Engineer: What does the binder cover on this target, a putative phage metallopeptidase domain-containing protein?

Analyst: A mostly helical surface. Leucine and isoleucine give it greasy patches, glutamines offer hydrogen bonds, and acidic and basic residues sit close by. The binder is a nanobody, which reaches the surface mainly through its CDR loops. Both the structures and the binding effects discussed here come from computation, not from measurement.

Engineer: These are the starting sequences, numbered sequentially along each chain.

Target: MSIINKMRYEFAPDLQSIMEDVSKAIFPKVRIDRVRCFRSYGSSSKMTIARCHTIGKLIQKAMNVPPFYALEFISERFDKLDKEEQLKIIIHEIMHIPMSFGGGFRHHDHVCERNIQQKYRLYKKHQLHQLNNFEENLQAGQNERKEKENFFRF

Starting nanobody: QVQLQESGGGLVQAGGSLRLSCAASERDALRLIFGWFRQGPGKEREFAAAIGPFGFIEYYADSVKGRFTISRDNDKNTVYLQMNSLKPDDTAVYYCAARPPSRRQRRTDPSGYDYWGQGTQVTVSS

Structure prediction before any mutation:
Amino acid sequence: MSIINKMRYEFAPDLQSIMEDVSKAIFPKVRIDRVRCFRSYGSSSKMTIARCHTIGKLIQKAMNVPPFYALEFISERFDKLDKEEQLKIIIHEIMHIPMSFGGGFRHHDHVCERNIQQKYRLYKKHQLHQLNNFEENLQAGQNERKEKENFFRF
Amino acid sequence: QVQLQESGGGLVQAGGSLRLSCAASERDALRLIFGWFRQGPGKEREFAAAIGPFGFIEYYADSVKGRFTISRDNDKNTVYLQMNSLKPDDTAVYYCAARPPSRRQRRTDPSGYDYWGQGTQVTVSS
Repeated sequence: MSIINKMRYEFAPDLQSIMEDVSKAIFPKVRIDRVRCFRSYGSSSKMTIARCHTIGKLIQKAMNVPPFYALEFISERFDKLDKEEQLKIIIHEIMHIPMSFGGGFRHHDHVCERNIQQKYRLYKKHQLHQLNNFEENLQAGQNERKEKENFFRF
Repeated sequence: QVQLQESGGGLVQAGGSLRLSCAASERDALRLIFGWFRQGPGKEREFAAAIGPFGFIEYYADSVKGRFTISRDNDKNTVYLQMNSLKPDDTAVYYCAARPPSRRQRRTDPSGYDYWGQGTQVTVSS
């Protein structure tokens, strides 16, 4: 037994904030109070950047509790990525959570690079709406279609 | 309350570069939208660039696109404006501003920003 723990986990408030914003924007059935984001340190994995953890369904039923997910981001690899790649990894880990929020993990066919890219673009569109590309829309009358797309989204 | 403090202004020759900084107070700044606005002599304050929550989305006025880069360091609660290929027309007082993300589809115009810095002078000489 090592005197020093090889693996340690720290709650990541910055990643938690991003996960919550992403979930509210494009994963509305994710219960953000049941998802917690952590950085891990000391991993020996050479390939893994992040992991999605949950309590097993049998234990969940035995305890009569709703699902709970811990999203682990392996600091040695995750922190080296640029912001866009970090966001895609966060989306990827959220995508492992079933849309019903009923427990377990989503089927692998639904968590693929194409679907991750779709969610990433959807989230960026949501953020562009928040920025309100108003400079283009202040030239009102030049493009009424763009004005409706940006102005009346709720 | 968020307090914003700009720095990095000064005198620079045309074609040169300058980096402005905007330090935000230690409130929940990660979720804020930050913008840079500028006001040249005898002109109205105009939008230059904005950066979204967490730094994922950037937007630029046409007059600065390709020459200016907005970025943010979330650990330092600081927003930067890297200004390259500066022209005399870029001479202005540059203001950092911040607002929460809009839920009512409000605009990026100056009236939509809740917090403002004091401004920093950028002068571009020939």

Engineer: The starting design is the first template. The first candidate carries Gly52Leu, in CDR2. Gly52 only grazes target Leu131. What's the predicted binding verdict?

Analyst: Favorable: binding is predicted to be stronger, and Leu52 enters the template. It now lies against target Gln127 and Leu131, while the binder shifts its pose. A likely reason is that leucine offers a greasy side chain where glycine has none.

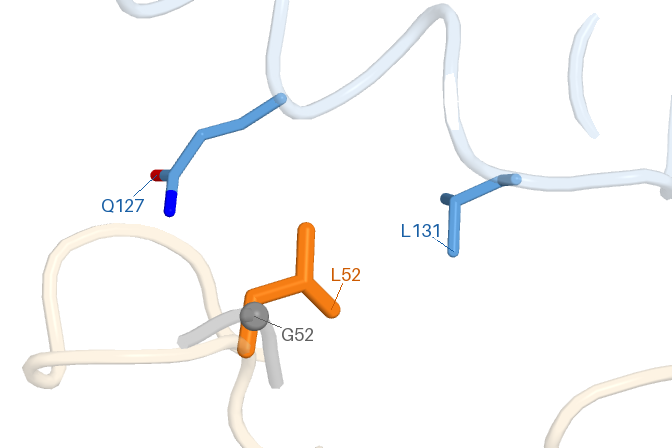
Close-up of Gly52Leu, with the old residue in gray, the new side chain in orange and target Gln127 and Leu131 in blue. In every panel, a dashed line is a polar contact in that particular model; the description keeps to bonds found in a majority of the models.

Engineer: The next candidate combines Asp28Asn in CDR1, Leu52Ser and Ile57Val in CDR2, and Ser111Gly in CDR3. Leu52 touches Gln127 and Leu131, and Ile57 touches Lys124 and Leu128. Asp28 and Ser111 have no steady target contact. Does the binder become less sticky?

Analyst: No, it is predicted to become stickier, so all four mutations are carried forward. Ser52 keeps both neighbors and adds a hydrogen bond to Gln127. Val57 reaches Lys124, Gln127, Leu128 and Leu131, and binder Ile33 regains Gln130 and Leu131. Serine's polarity probably suits Gln127, but the four changes came together, so none can take the credit.

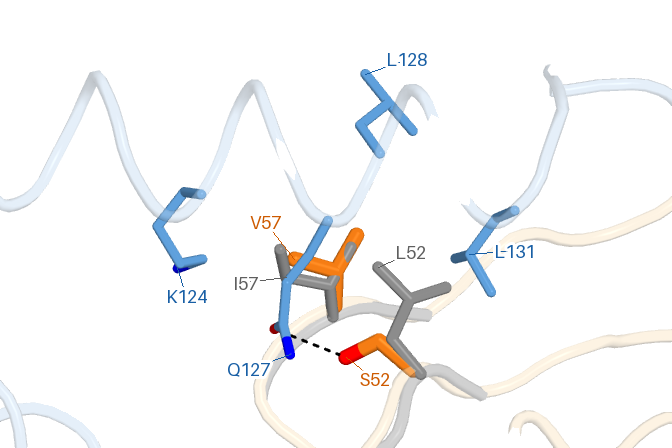
Close-up of Leu52Ser and Ile57Val, with the old binder laid onto the new pose, near target Lys124, Gln127, Leu128 and Leu131.

Engineer: Now Ser52Asn alone. Ser52 hydrogen-bonds to target Gln127 and also touches Leu131. How would this candidate fare relative to the template?

Analyst: Likely far worse, by prediction, so Ser52 stays. The model cannot place the variant reliably, which leaves no new contacts to interpret. Size alone is a poor explanation, since the bulkier leucine was accepted here in an earlier template.

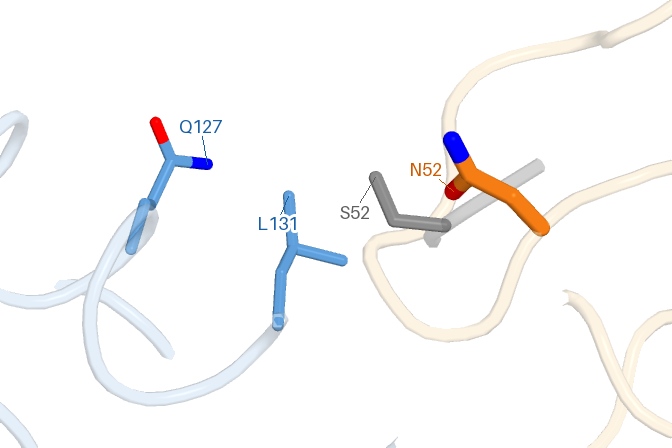
Close-up of Ser52Asn, with target Gln127 and Leu131.

Engineer: Another candidate pairs Ile33Tyr with Ser52Thr. Ile33, in CDR1, rests against target Gln130 and Leu131; Ser52 has the contacts just described. What's the predicted verdict?

Analyst: Strongly unfavorable: much weaker predicted binding, and the template is unchanged. Tyr33 and Thr52 both keep the contacts of the residues they replace. The losses are elsewhere: Val57 leaves Leu131, Arg99 loses its hydrogen bond to the backbone of Gln130, and Pro101 leaves Gln130. The added bulk may push neighboring loops out of place, though the pair does not show which mutation matters.

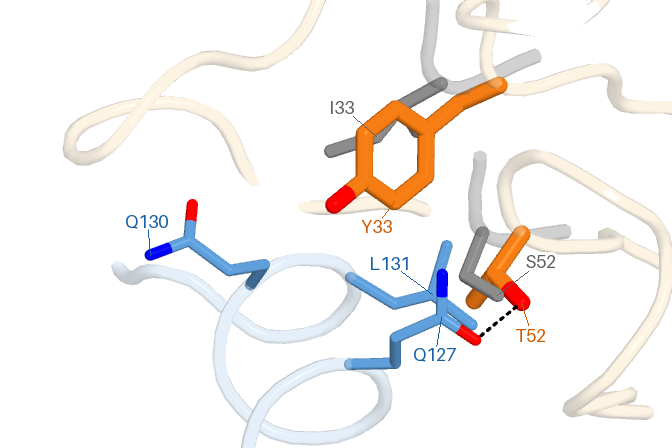
Close-up of Ile33Tyr and Ser52Thr, with target Gln127, Gln130 and Leu131.

Engineer: Take Ala50Pro with Ser52Asn, both in CDR2. Ala50 sits at the edge of contact with target Leu131, and Ser52 bonds to Gln127. Is this candidate less sticky?

Analyst: Yes, far less sticky by prediction, and neither mutation is kept. No trustworthy placement emerges. Asn52 fared just as badly alone, so it may account for the result, and the effect of Pro50 stays unknown.

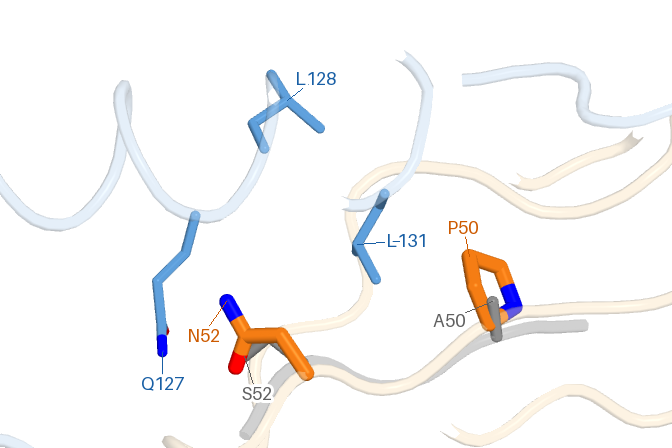
Close-up of Ala50Pro and Ser52Asn, with the variant laid onto the earlier design's pose, near target Gln127, Leu128 and Leu131.

Engineer: Next, Ile51Val and Phe54Tyr, again in CDR2. Ile51 lightly brushes target Leu131, while Phe54 lies against Ser17, Ile18 and Asp21. How would the pair compare with the template?

Analyst: Likely worse, according to the prediction, so both original residues stay. Yet Tyr54 keeps all three neighbors and adds hydrogen bonds to the side chain and backbone of Ser17. Binder Arg31 also gains a hydrogen bond to Ser17. The contacts do not explain the decline, and the two mutations are not separated.

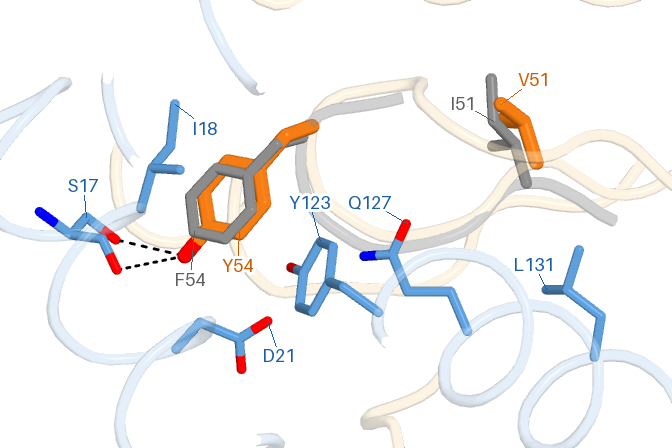
Close-up of Ile51Val and Phe54Tyr, with target Ser17, Ile18, Asp21, Tyr123, Gln127 and Leu131.

Engineer: A broader candidate has Arg31Gln, Ile51Leu, Phe54Pro and Pro101Leu. Arg31, in CDR1, touches target Ser17, pairs with Glu20 and lies near the like-charged Lys24. Ile51 and Phe54 are as before, and Pro101, in CDR3, touches Gln130. What's the predicted verdict?

Analyst: Unfavorable by a wide margin: predicted binding is much weaker, and nothing is carried forward. The new contacts cannot be read with confidence. Pro54 gives up an aromatic ring and Gln31 gives up a charge, either of which could hurt, but the group does not isolate a cause.

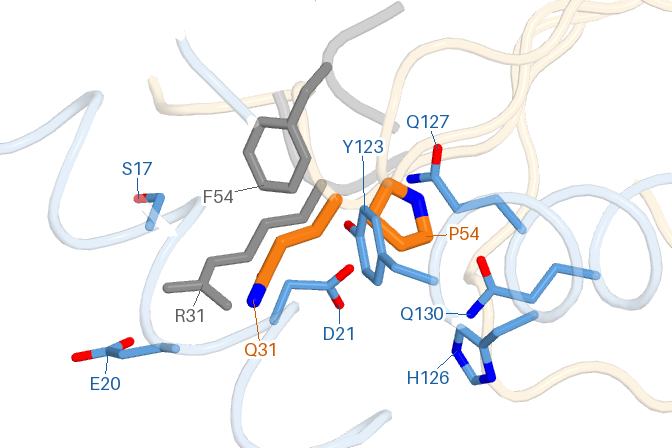
Close-up of Arg31Gln and Phe54Pro, with the variant laid onto the earlier design's pose, near target Ser17, Glu20, Asp21, Tyr123, His126, Gln127 and Gln130.

Engineer: Consider Arg31Val, Ser52Arg, Tyr59Trp and Arg103Asp together. Arg31 still pairs with target Glu20, Ser52 bonds to Gln127, and Tyr59, in CDR2, touches Leu131. Arg103, in CDR3, has no steady contact. Does the binder lose stickiness?

Analyst: Yes, a great deal by prediction, and the template remains as it was. The model gives no dependable position for the new side chains. Arg52 puts a large charged group where a small serine sat, which may contribute, but four simultaneous changes leave the cause open.

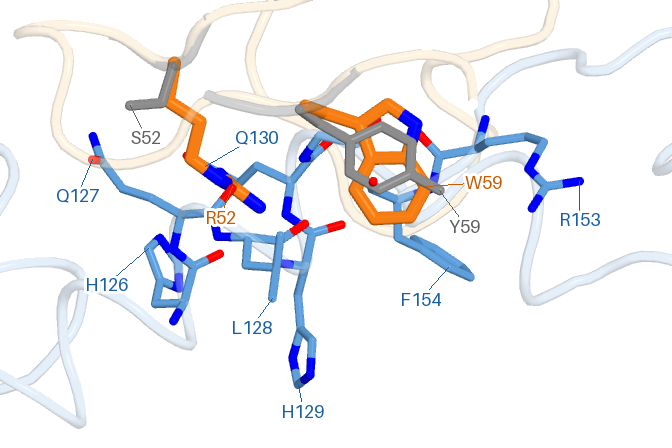
Close-up of Ser52Arg and Tyr59Trp, with the variant laid onto the earlier design's pose, near target His126, Gln127, Leu128, His129, Gln130, Leu131, Arg153 and Phe154.

Engineer: Pro53Asn and Pro100Asn come next, in CDR2 and CDR3. Pro53 makes a hydrogen bond to target Gln127 through its backbone; Pro100 has no steady target contact. How would this candidate fare?

Analyst: Likely better than the template, in the model's prediction, so both asparagines join it. Asn53 keeps the backbone bond and adds side-chain hydrogen bonds to Asp21 and Gln127. Asn100 still touches nothing steadily, while the backbone of Pro101 gains a bond to Gln130. Asparagine's polar side chain plausibly helps at position 53, but the pair was not split.

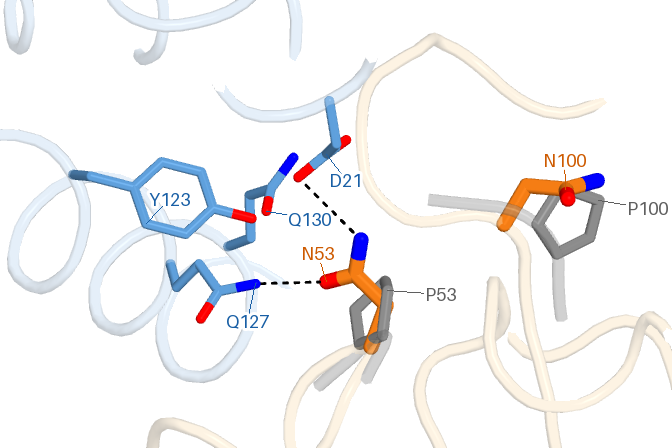
Close-up of Pro53Asn and Pro100Asn, with target Asp21, Tyr123, Gln127 and Gln130.

Engineer: With those aboard, try Leu30Ala in CDR1 and Gln105Gly in CDR3. Leu30 just reaches target Ser17, and Gln105 has no steady contact. What's the predicted verdict?

Analyst: Favorable: stronger predicted binding, and both mutations enter the template. Neither new residue touches the target steadily. Nearby in CDR3, though, the backbone of Arg107 and the side chain of Thr108 gain hydrogen bonds to Asn133, while Arg31 loses its pairing with Glu20. Glycine's flexibility may help CDR3 settle, but Ala30 arrived at the same time.

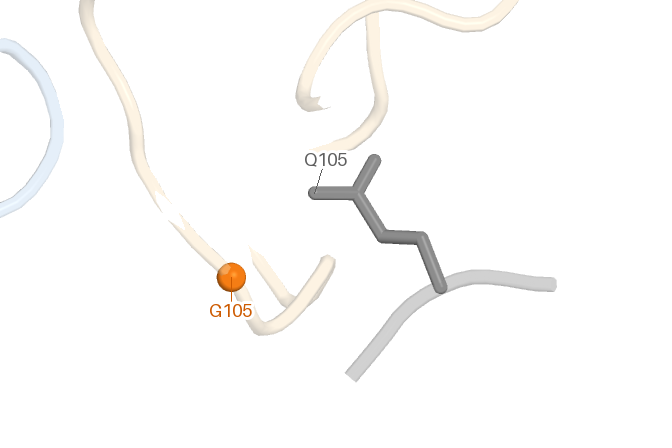
Close-up of Gln105Gly, with the old binder laid onto the new pose; no target residue is close enough to be drawn.

Engineer: Now Arg99Met alone, in CDR3. The side chain of Arg99 hydrogen-bonds to the backbone of target Gln130. Does the binder become less sticky?

Analyst: Yes, far less by prediction, so Arg99 stays. Met99 has no steady target contact. Arg107 picks up a bond to the Gln130 backbone, but Ile33 leaves Gln130, Ala50 leaves Leu131 and Tyr59 leaves Leu128. Methionine's side chain cannot replace arginine's charge and hydrogen bonding, which is the likely problem.

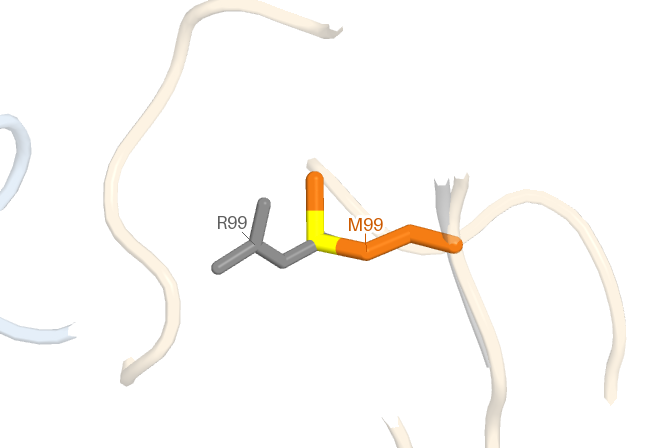
Close-up of Arg99Met, with the old binder laid onto the new pose; no target residue is close enough to be drawn.

Engineer: The next candidate carries Ser52His, Phe54Asn, Arg106Tyr and Thr108Ile. Ser52 bonds to target Gln127, and Phe54 covers Ser17, Ile18 and Asp21. In CDR3, Arg106 pairs with Glu136, while Thr108 touches Asn132 and bonds to Asn133. How would it compare?

Analyst: Likely much worse than the template, as predicted, so all four originals remain. No reliable arrangement can be described. Tyr106 cannot keep the charge pairing with Glu136, one plausible cost among several that this combination leaves tangled.

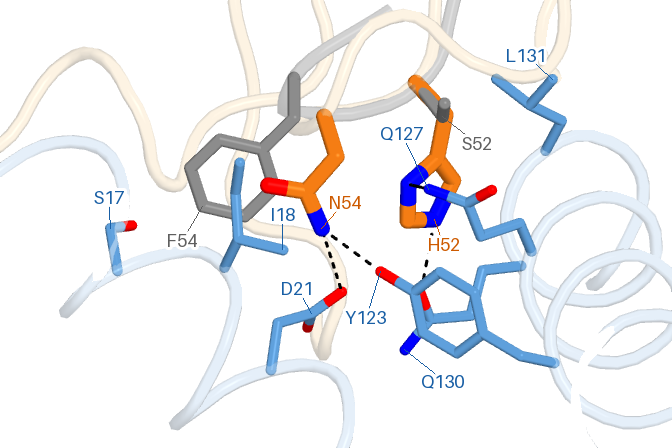
Close-up of Ser52His and Phe54Asn, with target Ser17, Ile18, Asp21, Tyr123, Gln127, Gln130 and Leu131.

Engineer: Thr108Leu isolates one of those positions. Thr108 touches target Asn132 and Asn133, with hydrogen bonds to Asn133 from both side chain and backbone. What's the predicted verdict?

Analyst: Indifferent: no real change in predicted binding, so the template keeps Thr108. Leu108 touches only Asn132, and both hydrogen bonds disappear. Arg107 shifts toward Asn133, away from Leu131 and Asn132. The Thr108 bonds seem to add little overall, or their loss is offset.

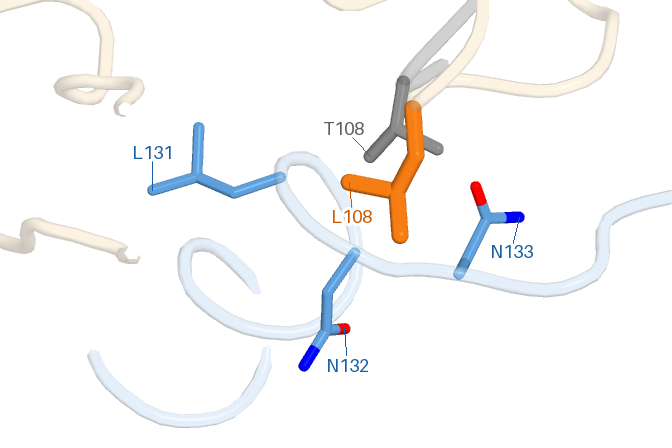
Close-up of Thr108Leu, with target Leu131, Asn132 and Asn133.

Engineer: Arg107Leu is next door. Arg107 touches target Gln130, Leu131 and Asn132, pairs with Glu135, and bonds to Asn133 through its backbone. Does this mutation make the binder less sticky?

Analyst: Yes, far less sticky by prediction, and Arg107 is retained. Leu107 keeps only Leu131. Ile33 also leaves Gln130, Ala50 leaves Leu131 and Phe56 leaves Ile18. Leucine has no charge to pair with Glu135, so that loss probably matters.

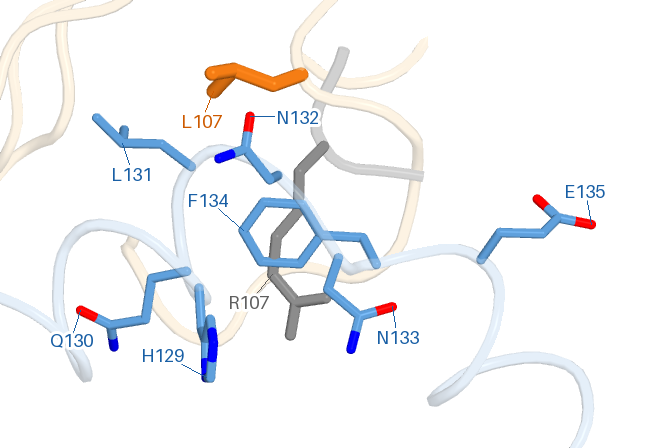
Close-up of Arg107Leu, with target His129, Gln130, Leu131, Asn132, Asn133, Phe134 and Glu135.

Engineer: What about Arg31His, Ile51Arg, Phe54Arg and Thr108Val together? Arg31 now touches only target Ser17, Ile51 brushes Leu131, Phe54 covers Ser17, Ile18 and Asp21, and Thr108 bonds to Asn133. How would the candidate fare?

Analyst: Likely far worse than the template, again as a prediction, and none of the four is adopted. The new side chains have no trustworthy placement. Two greasy residues become charged ones, which may well disturb CDR2, although the individual effects cannot be separated.

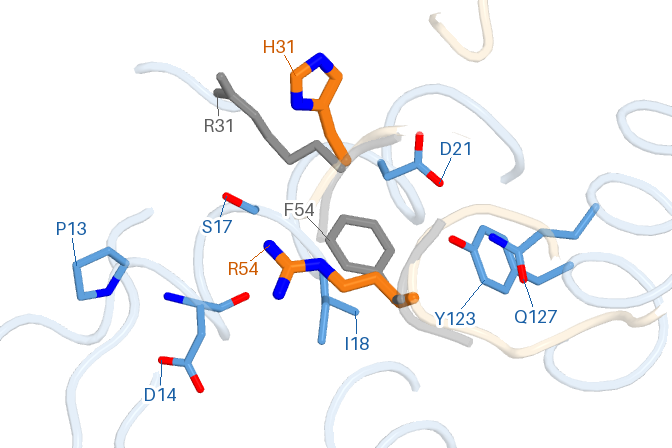
Close-up of Arg31His and Phe54Arg, with the variant laid onto the earlier design's pose, near target Pro13, Asp14, Ser17, Ile18, Asp21, Tyr123 and Gln127.

Engineer: Ile51Tyr tests position 51 by itself. Ile51 makes only that slight contact with target Leu131. What's the predicted verdict?

Analyst: Very unfavorable: much weaker predicted binding, so Ile51 stays. The model offers no dependable new contacts. Tyrosine is considerably larger than isoleucine, and CDR2 may have no room for it.

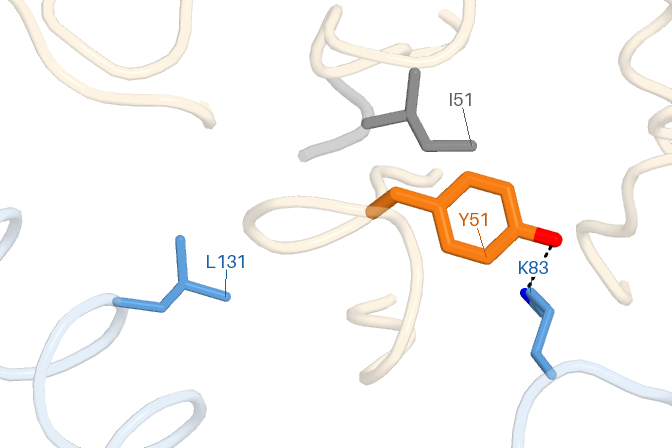
Close-up of Ile51Tyr, with target Lys83 and Leu131.

Engineer: And Phe54Val, also alone? Phe54 rests on target Ser17, Ile18 and Asp21. Is the binder less sticky with valine?

Analyst: Yes, far less by prediction, and Phe54 is kept. Val54 still touches the same three residues, but the pose shifts. Asn53 loses its side-chain bond to Gln127, Ala50 leaves Leu131 and Tyr59 leaves Leu128; new contacts by Phe56, Arg99 and Arg106 do not compensate. Valine is smaller and lacks the aromatic ring, so it probably fills this spot less well.

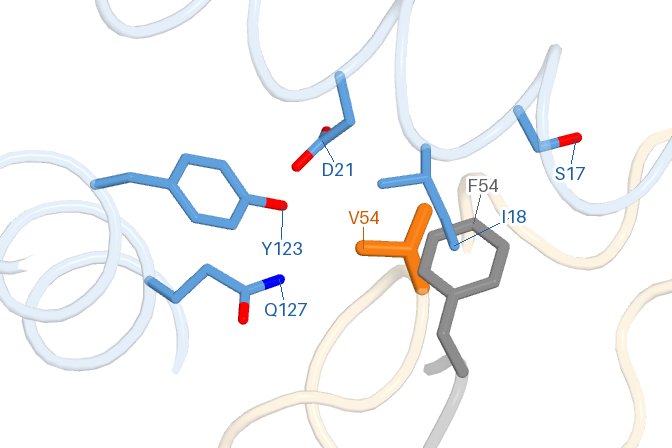
Close-up of Phe54Val, with target Ser17, Ile18, Asp21, Tyr123 and Gln127.

Engineer: Which design stands as the overall best?

Analyst: The template that gained Ala30 and Gly105. It also carries Asn28, Ser52, Asn53, Val57, Asn100 and Gly111, and its predicted binding is far better than the starting design's.

Final nanobody: QVQLQESGGGLVQAGGSLRLSCAASERNAARLIFGWFRQGPGKEREFAAAISNFGFVEYYADSVKGRFTISRDNDKNTVYLQMNSLKPDDTAVYYCAARNPSRRGRRTDPGGYDYWGQGTQVTVSS

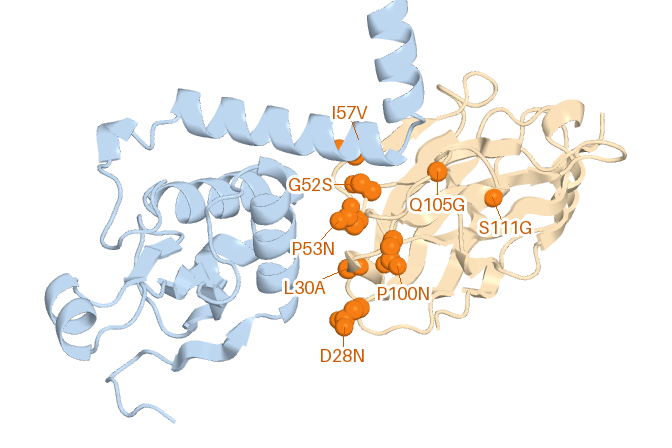
The whole final complex, with the target in pale blue, the binder in pale orange and the side chains that differ from the start as orange spheres.

Engineer: What does this target want from a binder?

Analyst: In CDR2, the predictions favor a large aromatic at position 54, against target Ser17, Ile18 and Asp21. Phenylalanine is the best seen: valine alone is far worse, and tyrosine was worse alongside Val51. Position 51 favors isoleucine, and tyrosine there is best avoided. Position 52 favors small, polar serine beside Gln127 and Leu131. Asparagine fails there alone, so polarity is not enough. Asn53, bonding to Asp21 and Gln127, and Val57, beside Leu128 and Leu131, belong to improved designs, but their own shares are unproven.

In CDR3, the predictions favor keeping arginine at 99, for the Gln130 backbone, and at 107, for Glu135. An uncharged side chain at either position is costly. Arg106 faces Glu136 and is worth keeping, though it was never tested alone. Position 108 accepts threonine or leucine equally well, so a lost hydrogen bond is not always a lost binder. In CDR1, Ile33 suits Gln130 and Leu131, but tyrosine was tried there only with Thr52, so that preference remains tentative.